Substitutions in a minibinder against a Brevundimonas VapC toxin

A lone tyrosine stood among the leucines, valines and scattered acidic residues of this largely helical site. The target was a VapC family toxin from a Brevundimonas type II toxin-antitoxin system, and the binder was a 75-residue miniprotein that faced it with two helices.

Target sequence: MIAPLILDASFVAAYLLEETHTPFVVVTLDERSGTDFMSTSLLTWEVGNILRTRRRAGHLSSALSTTALEVFFALDIRCEPSLGETGISEIGGVADRHGLSVYDAGYLELAQRMEGELATLDRRLAVAAIAAGRPVRSPFS

Starting binder: EEEEEEEEENEERRRRLLKTLAKILKAALKFINEVSSSSSSSSSSSSESDKSYLNFMLEQIEVAERHLEALLEKQ

Predicted complex (target, then binder):
């Protein structure tokens, strides 16, 4: 059984928008083609916000923003519900232990629960995941 | 009974993946036409940045296409 790849918003954003670490992201996703890509339900809100920010700044037309969403959905990322009855206190504990925001802790908690590899471009999250003993796909590891 | 539920979920996932693949292939053809056409008669400088982004997205679509095909192969 191949471990799922847990994607946070920073990793997905670099795939959709050309950034410094885009080549690393593209290679990683291509290498992991056919495995399960997973995330939290927060991901869709963050992607939506990132694209809207680009549109308001004049760096992305509405038509191209729609295109970016089509490409995002083509990754077939399975988003877990963020907060269930057991999730909020577990995520809070992860946040406290690693000095993370609740949002970042959510990605780490999911990686722990699903025994997945965490893919992130956020250095603080990557460091926390390594400290928690999770495999990490990051240009910083 | 459990096998029947799993088979129905796999069929629904396969149908969703095929629909998604058709959508991004259709988008790719549209982008190829926009980039390679004689639309070099641009109306503004934003047309140049739009072409650059479309070329970038074509590369991303190829990665997504391979991923979807690999997922379908497992079905």
């Amino acid at each position: 059984m191949i471990a799922p790849l847990i994607l946070d918003a920073s990793f997905v954003a670099a795939y959709l928008l050309e950034e410094t670490h885009t080549p690393f992201v593209v290679v990683t996703l291509d290498e992991r083609s056919g495995t399960d890509f997973m995330s939290t339900s927060l991901l869709t809100w963050e992607v939506g916000n990132i694209l809207r920010t680009r549109r308001r700044a004049g760096h992305l037309s509405s038509a191209l923003s729609t295109t970016a969403l089509e490409v995002f959905f083509a990754l077939d990322i399975r988003c877990e519900p963020s907060l269930g009855e057991t999730g909020i206190s577990e995520i809070g504990g992860v946040a406290d232990r690693h000095g993370l925001s609740v949002y970042d802790a959510g990605y780490l908690e999911l990686a722990q629960r699903m025994e997945g590899e965490l893919a992130t471009l956020d250095r603080r999250l990557a460091v926390a995941a390594i400290a928690a003993g999770r495999p990490v796909r990051s240009p910083f590891s | 009974e459990e096998e029947e539920e799993e088979e129905e979920e796999n069929e629904e996932r396969r149908r969703r993946l095929l629909k998604t693949l058709a959508k991004i292939l259709k988008a790719a053809l549209k982008f190829i036409n926009e980039v390679s056409s004689s639309s070099s008669s641009s109306s503004s400088s934003s047309s140049e940045s739009d072409k650059s982004y479309l070329n970038f997205m074509l590369e991303q679509i190829e990665v997504a296409e391979r991923h979807l095909e690999a997922l379908l192969e497992k079905q």

All structures here were computer models of the complex, and all outcomes were predictions, not measurements. Each variant was built on and compared with the parent sequence, meaning the best design up to that point. The substituted residues always belonged to the binder.

1. Methionine in place of Arg66, together with tyrosine in place of Ala70, ranked far lower, and no reliable complex emerged. On the second helix, Arg66 had formed a salt bridge with the target's Asp30, while Ala70 had only grazed its Ser33 and Gly34. The lost charge, the added bulk or both could have been responsible.

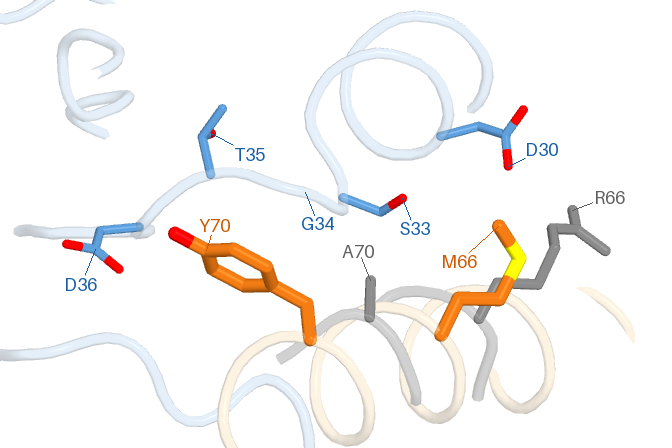
Methionine in place of Arg66 and tyrosine in place of Ala70 near target Asp30, Ser33 and Gly34, with old side chains gray, new ones orange and target residues blue. Here and below, any dashes link polar atoms that lie close in one sampled model; the text goes by what most predictions agree on, which may be fewer bonds.

2. Isoleucine in place of Ala70 was predicted to bind more weakly. It rested against the target's Ser33 and Gly34 more fully than alanine had, but the binder's first helix traded several contacts, and its Glu11 came close to the like-charged target Asp76. A bulkier residue against this loop may have nudged the binder out of position.

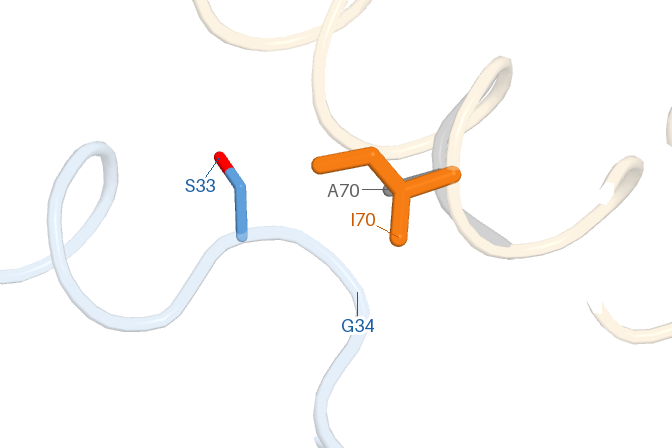
Isoleucine in place of Ala70, beside target Ser33 and Gly34.

3. With isoleucine in place of His67, predicted affinity was much lower. The histidine, on the second helix, had nestled among the target's Ser33, Gly34, Phe37 and Leu75, hydrogen bonding to the backbone of Gly34 and Leu75. Isoleucine touched target Leu29, Ser33 and Phe37, but its side chain could make no hydrogen bonds, which probably explained the drop.

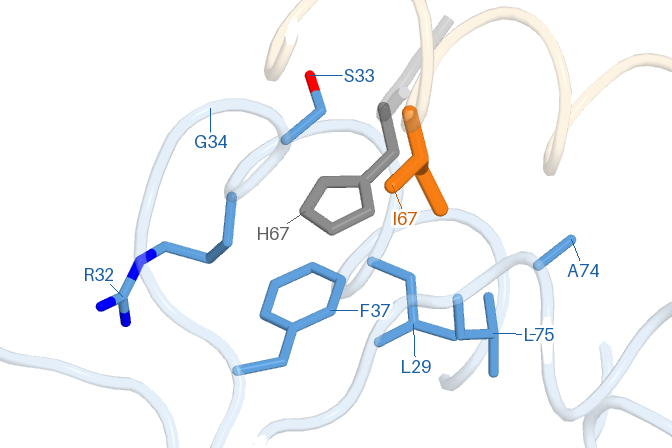
Isoleucine in place of His67, with target Leu29, Ser33, Gly34, Phe37 and Leu75.

4. Glutamine in place of Phe31 and arginine in place of Lys74 gave a variant that ranked far lower. Phe31, on the first helix, had leaned on target Thr67, and Lys74, at the end of the second, had hydrogen bonded to the backbone of target Gly34. The binder docked differently, with neither new residue in consistent contact, and the two effects could not be separated.

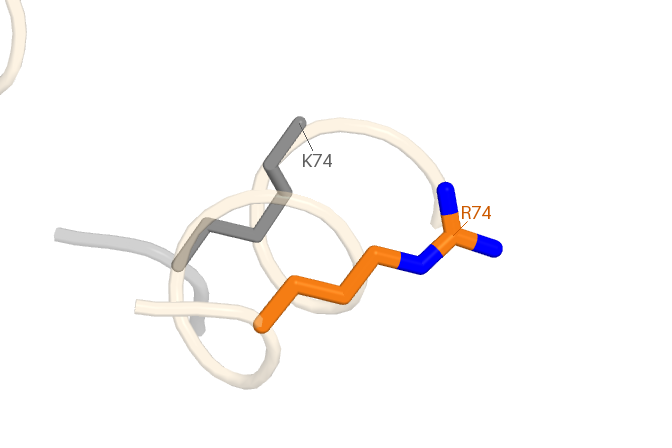
Arginine in place of Lys74, with the old binder laid onto the new pose and no target residue near enough to draw.

5. Tyrosine in place of Leu54 was predicted to bind worse. Both side chains lay against target Leu64 from the second helix, so the larger ring found no new partner. Meanwhile the first helix lost contacts with the target's Asp76 and Ala74. The local contacts did not explain the result.

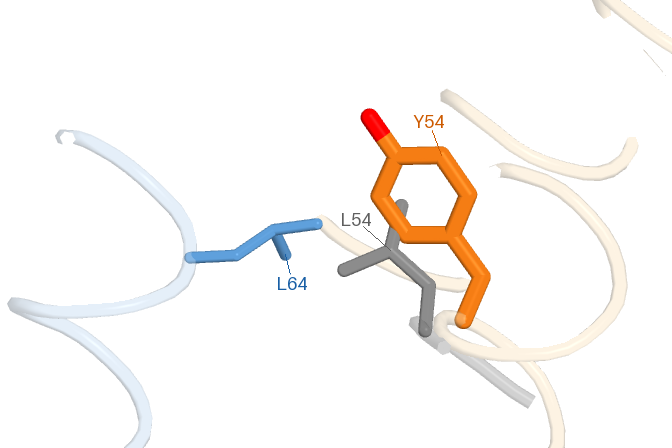
Tyrosine in place of Leu54, next to target Leu64.

6. For isoleucine in place of Gln60, predicted affinity was far lower, and the binder's position became uncertain. From the middle of the second helix, Gln60 had packed against target Tyr15 and made two hydrogen bonds with it, one through its own backbone and one to the tyrosine's backbone. A branched hydrocarbon presumably could not reproduce that mix of packing and polar contact.

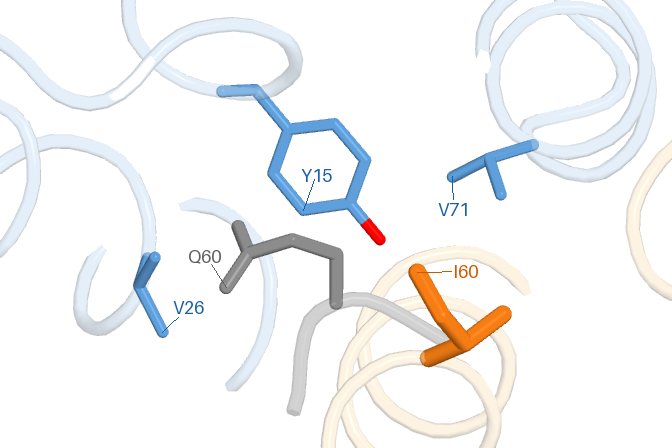
Isoleucine in place of Gln60, laid onto the earlier design's pose, with target Tyr15, Val26 and Val71.

7. Leucine in place of Phe56, with phenylalanine in place of Leu68, was predicted to bind much worse and gave no dependable docking arrangement. Both positions lay on the second helix. Phe56 had covered the target's Leu16, Leu17, Glu18 and Thr22, and Leu68 had touched its Ala74. Underfilling the first spot or crowding the second were both plausible causes.

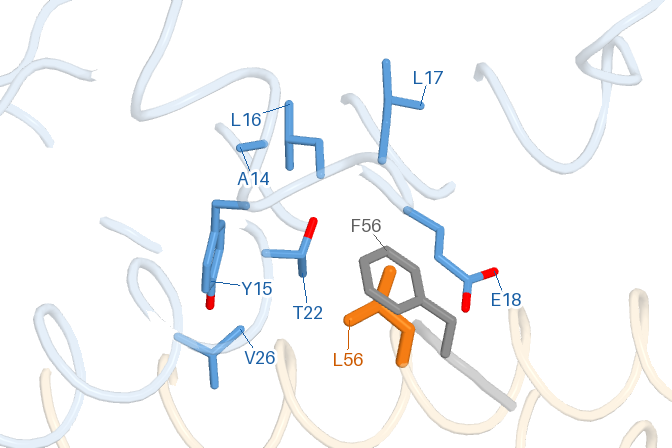
Leucine in place of Phe56, with target Leu16, Leu17, Glu18 and Thr22.

8. Proline in place of Asp50 ranked far lower, with no trustworthy model of the complex. The aspartate had rested on target Leu64 near the start of the second helix. Proline lacks both a carboxylate and a backbone NH and restricts the chain, so it may have removed a useful polar group or distorted the helix's start.

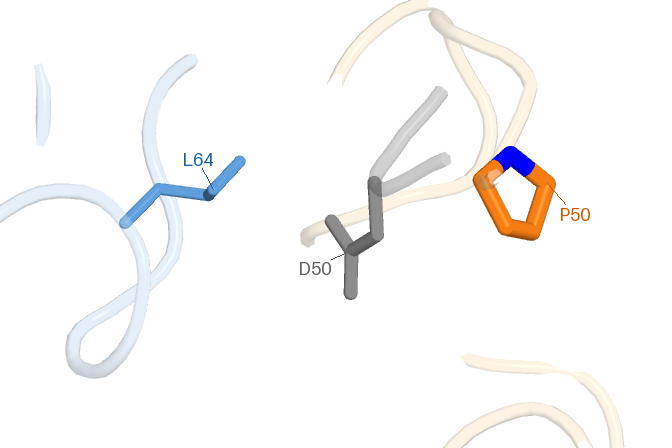
Proline in place of Asp50, near target Leu64.

9. Tyrosine in place of Phe56, combined with arginine in place of His67, made predicted affinity much lower. The binder had no well-defined placement. One substitution added a hydroxyl to the ring lying on target Leu16 and Leu17. The other put a long, charged chain where a compact ring had bonded to the backbone of target Gly34 and Leu75. Either could have disrupted the fit.

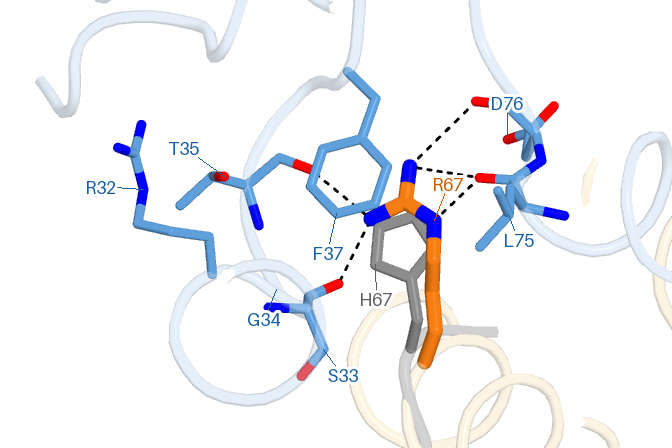
Arginine in place of His67, with target Ser33, Gly34, Phe37 and Leu75.

10. The variant with arginine in place of Phe56 and lysine in place of Arg66 was predicted to bind far more weakly, and its docking was unresolved. Lysine kept the charge that had paired with target Asp30, though with less reach. Putting a charge against the target's leucines at position 56 seemed the harsher change, but neither was tested alone.

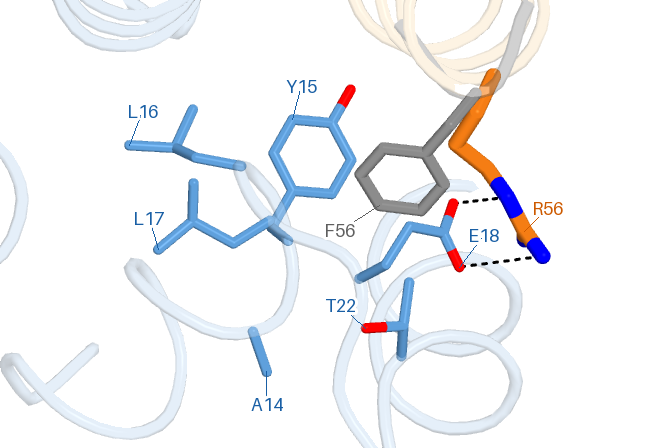
Arginine in place of Phe56, with target Leu16, Leu17, Glu18 and Thr22.

11. Valine in place of Ile24 and glutamate in place of Phe56 together ranked far lower, yielding no credible complex. Valine shortened a first-helix side chain that had touched target Ala74. Glutamate replaced the aromatic ring with a negative charge near the target's leucines and its Glu18, probably a poor match, although the valine may have contributed.

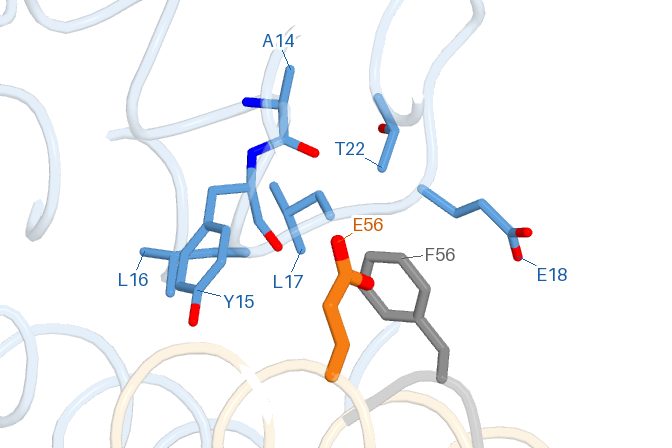
Glutamate in place of Phe56, laid onto the earlier design's pose, with target Leu16, Leu17 and Glu18.

12. Histidine in place of Arg13, paired with valine in place of Tyr53, was predicted to bind far worse, and the model settled on no clear pose. On the first helix, Arg13 had formed salt bridges with target Asp36 and Asp76. On the second, Tyr53 had hydrogen bonded to the backbone of target Leu16 and packed against its Leu17, Leu60 and Leu64. Both replacements were likely too short for those roles.

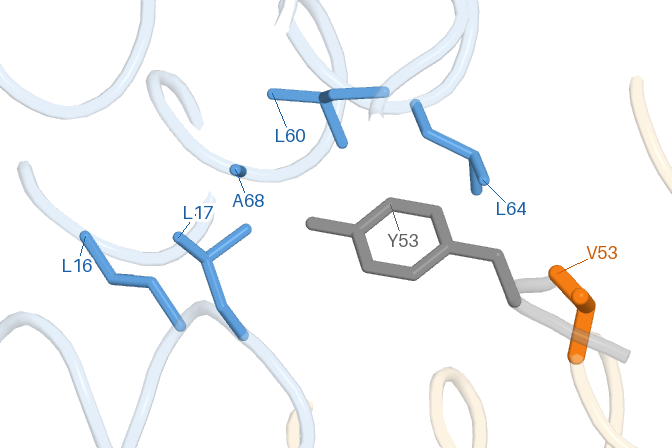
Valine in place of Tyr53, with target Leu16, Leu17, Leu60 and Leu64.

13. Methionine in place of Ala27 was predicted to bind more tightly, and this variant became the parent sequence. The alanine, on the first helix, had scarcely reached target Glu70. Methionine packed against that residue, as did the binder's Lys23, although binder Leu68 and Leu71 each gave up a contact. The long, flexible side chain probably filled spare room along the glutamate's nonpolar stem.

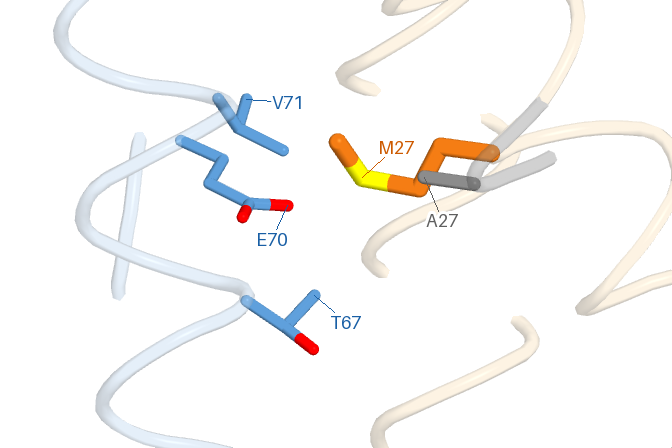
Methionine in place of Ala27, with target Thr67, Glu70 and Val71.

14. Tyrosine in place of Phe56, this time as the only substitution, ranked far lower. It kept all the phenylalanine's packing partners, added target Tyr15, and hydrogen bonded to the backbone of target Ala14 and Tyr15, while first-helix contacts shifted. The richer local contacts did not account for the outcome. Possibly the hydroxyl was costly to bury or displaced the ring.

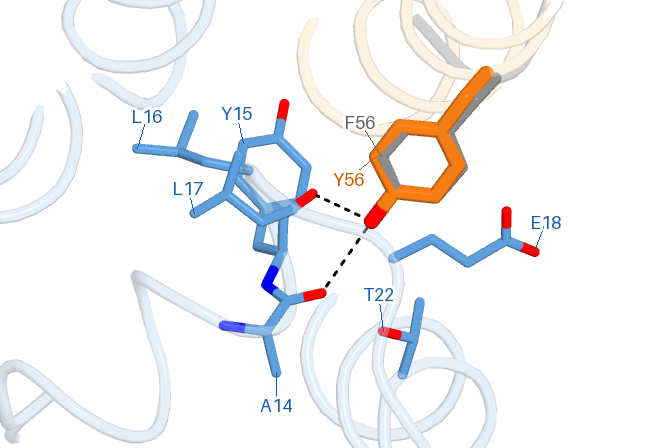
Tyrosine in place of Phe56, with target Ala14, Tyr15, Leu16 and Leu17.

15. With phenylalanine in place of Ile24 and tryptophan in place of Phe56, predicted affinity was far lower, and the binder could not be placed reliably. Both substitutions enlarged side chains already in contact, one with target Ala74 and the other with the patch around target Leu16. Crowding at either position was a reasonable explanation.

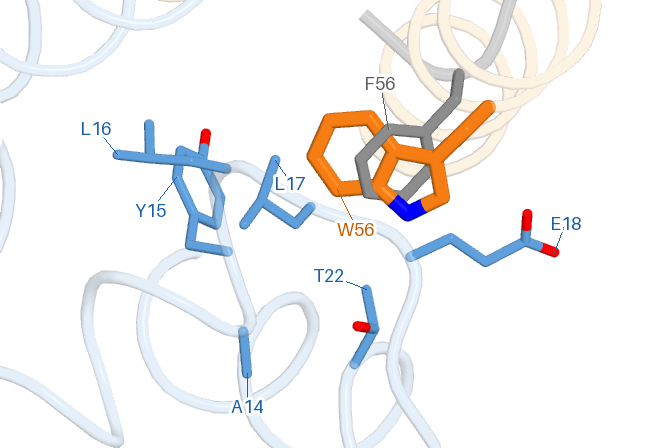
Tryptophan in place of Phe56, with target Leu16, Leu17, Glu18 and Thr22.

16. Leucine in place of Ala64 was predicted to bind much more weakly. From the second helix, alanine had touched target Ala74, and leucine reached Leu75 as well. However, binder Met27 came away from target Glu70, and binder Phe31 from target Thr67. The extra bulk may have acted as a wedge where the surfaces were already close.

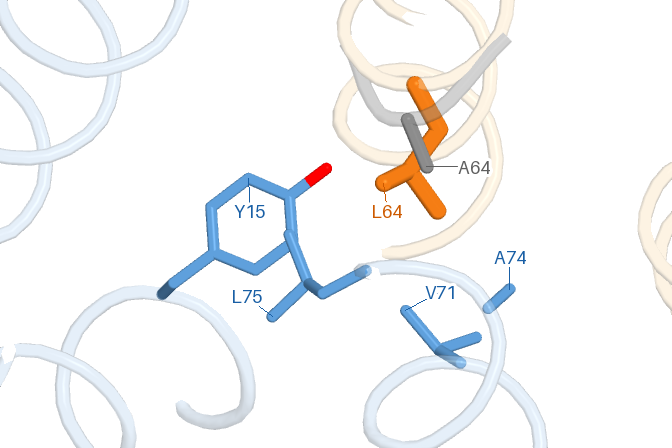
Leucine in place of Ala64, with target Tyr15, Val71, Ala74 and Leu75.

17. Tyrosine in place of Leu71 ranked lower. Near the end of the second helix, it kept leucine's contact with target Gly34, added Thr35 and hydrogen bonded to Asp36. The binder's Arg13 lost its salt bridge to that same aspartate, and contacts around target Asp76 rearranged. The new bond may simply have displaced an existing interaction, though the cause remained unclear.

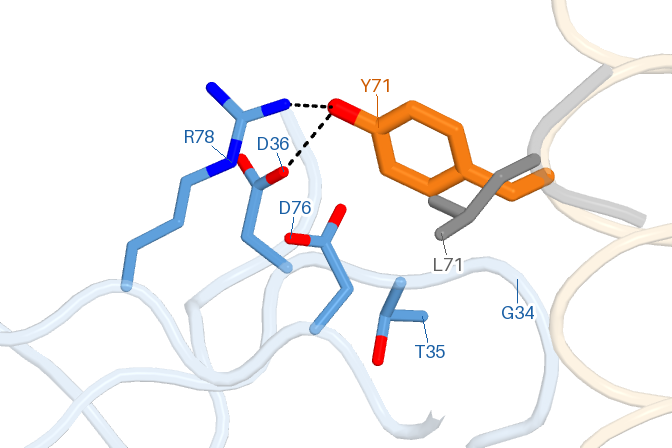
Tyrosine in place of Leu71, with target Gly34, Thr35 and Asp36.

18. Arginine in place of Lys30, along with glutamate in place of Asp50, was predicted to bind better, and both entered the parent sequence. Position 30, on the first helix, had no consistent target contact before or after. Glutamate kept the contact with target Leu64 and, being one carbon longer, reached a hydrogen bond with target Ser61. That bond was a plausible benefit, but neither substitution was isolated. The first helix also rearranged, with Arg13 losing target Asp36 and Arg14 replacing Arg16 at target Asp76.

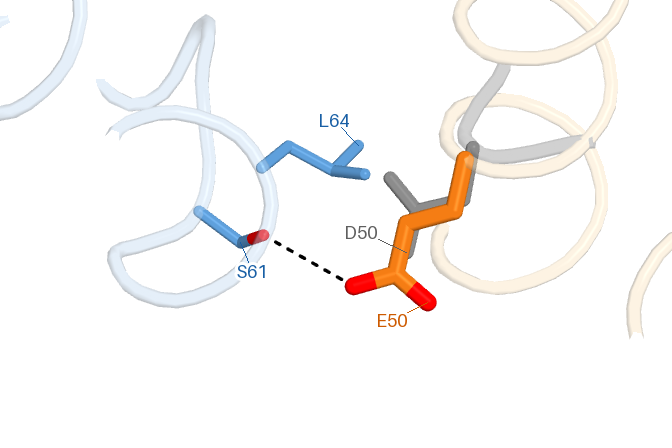
Glutamate in place of Asp50, with target Ser61 and Leu64.

19. Alanine in place of Gln60 and serine in place of Leu71 ranked far lower, leaving the docking in doubt. Alanine removed the side chain that had engaged target Tyr15 and Val26, while serine shrank the one lying on target Gly34 and Asp76. The result agreed with the earlier isoleucine at position 60, but the serine could have shared responsibility.

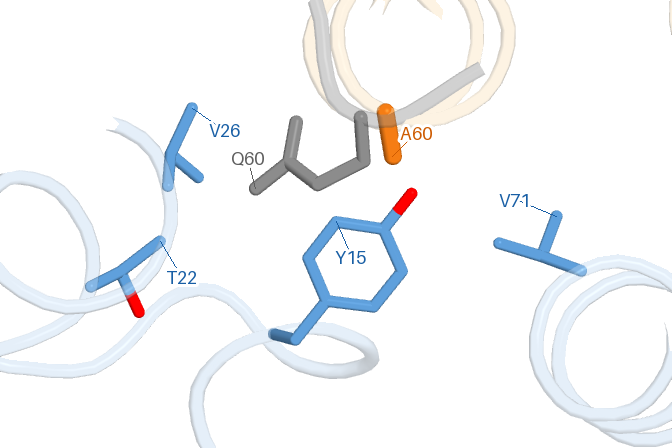
Alanine in place of Gln60, with target Tyr15, Thr22, Val26 and Val71.

The best design overall was variant 18, which carried methionine in place of Ala27, arginine in place of Lys30 and glutamate in place of Asp50. It ranked far higher than the starting binder, and its interface was modeled with confidence.

Final binder: EEEEEEEEENEERRRRLLKTLAKILKMALRFINEVSSSSSSSSSSSSESEKSYLNFMLEQIEVAERHLEALLEKQ

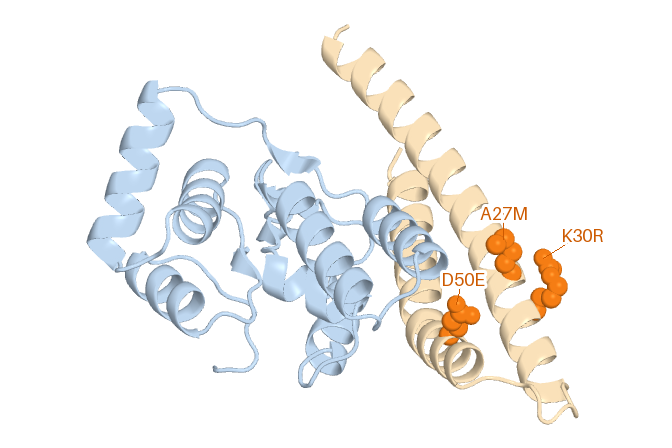
The whole final complex, with the target pale blue, the binder pale orange and side chains that differ from the start as orange spheres.

The predictions favored a binder anchored by three residues of its second helix, each backed by a single substitution: a plain phenyl ring at 56 against the target's Leu16 to Glu18 stretch, glutamine at 60 bonding to target Tyr15, and histidine at 67 bonding to the backbone of target Gly34 and Leu75. Binder Tyr53 among the target's leucines, Arg66 opposite target Asp30 and first-helix arginines opposite target Asp76 also looked worth keeping, on less direct evidence.

The favored changes were longer, flexible side chains near the edge: methionine at 27, although its contact with target Glu70 did not persist in the final model, and glutamate at 50 accompanied by arginine at 30. The predictions argued against extra bulk at binder positions 54, 64, 70 and 71, proline at 50, a hydroxyl on the ring at 56, and trading the polar anchors at 60 and 67 for branched hydrocarbons, even where a replacement made additional contacts.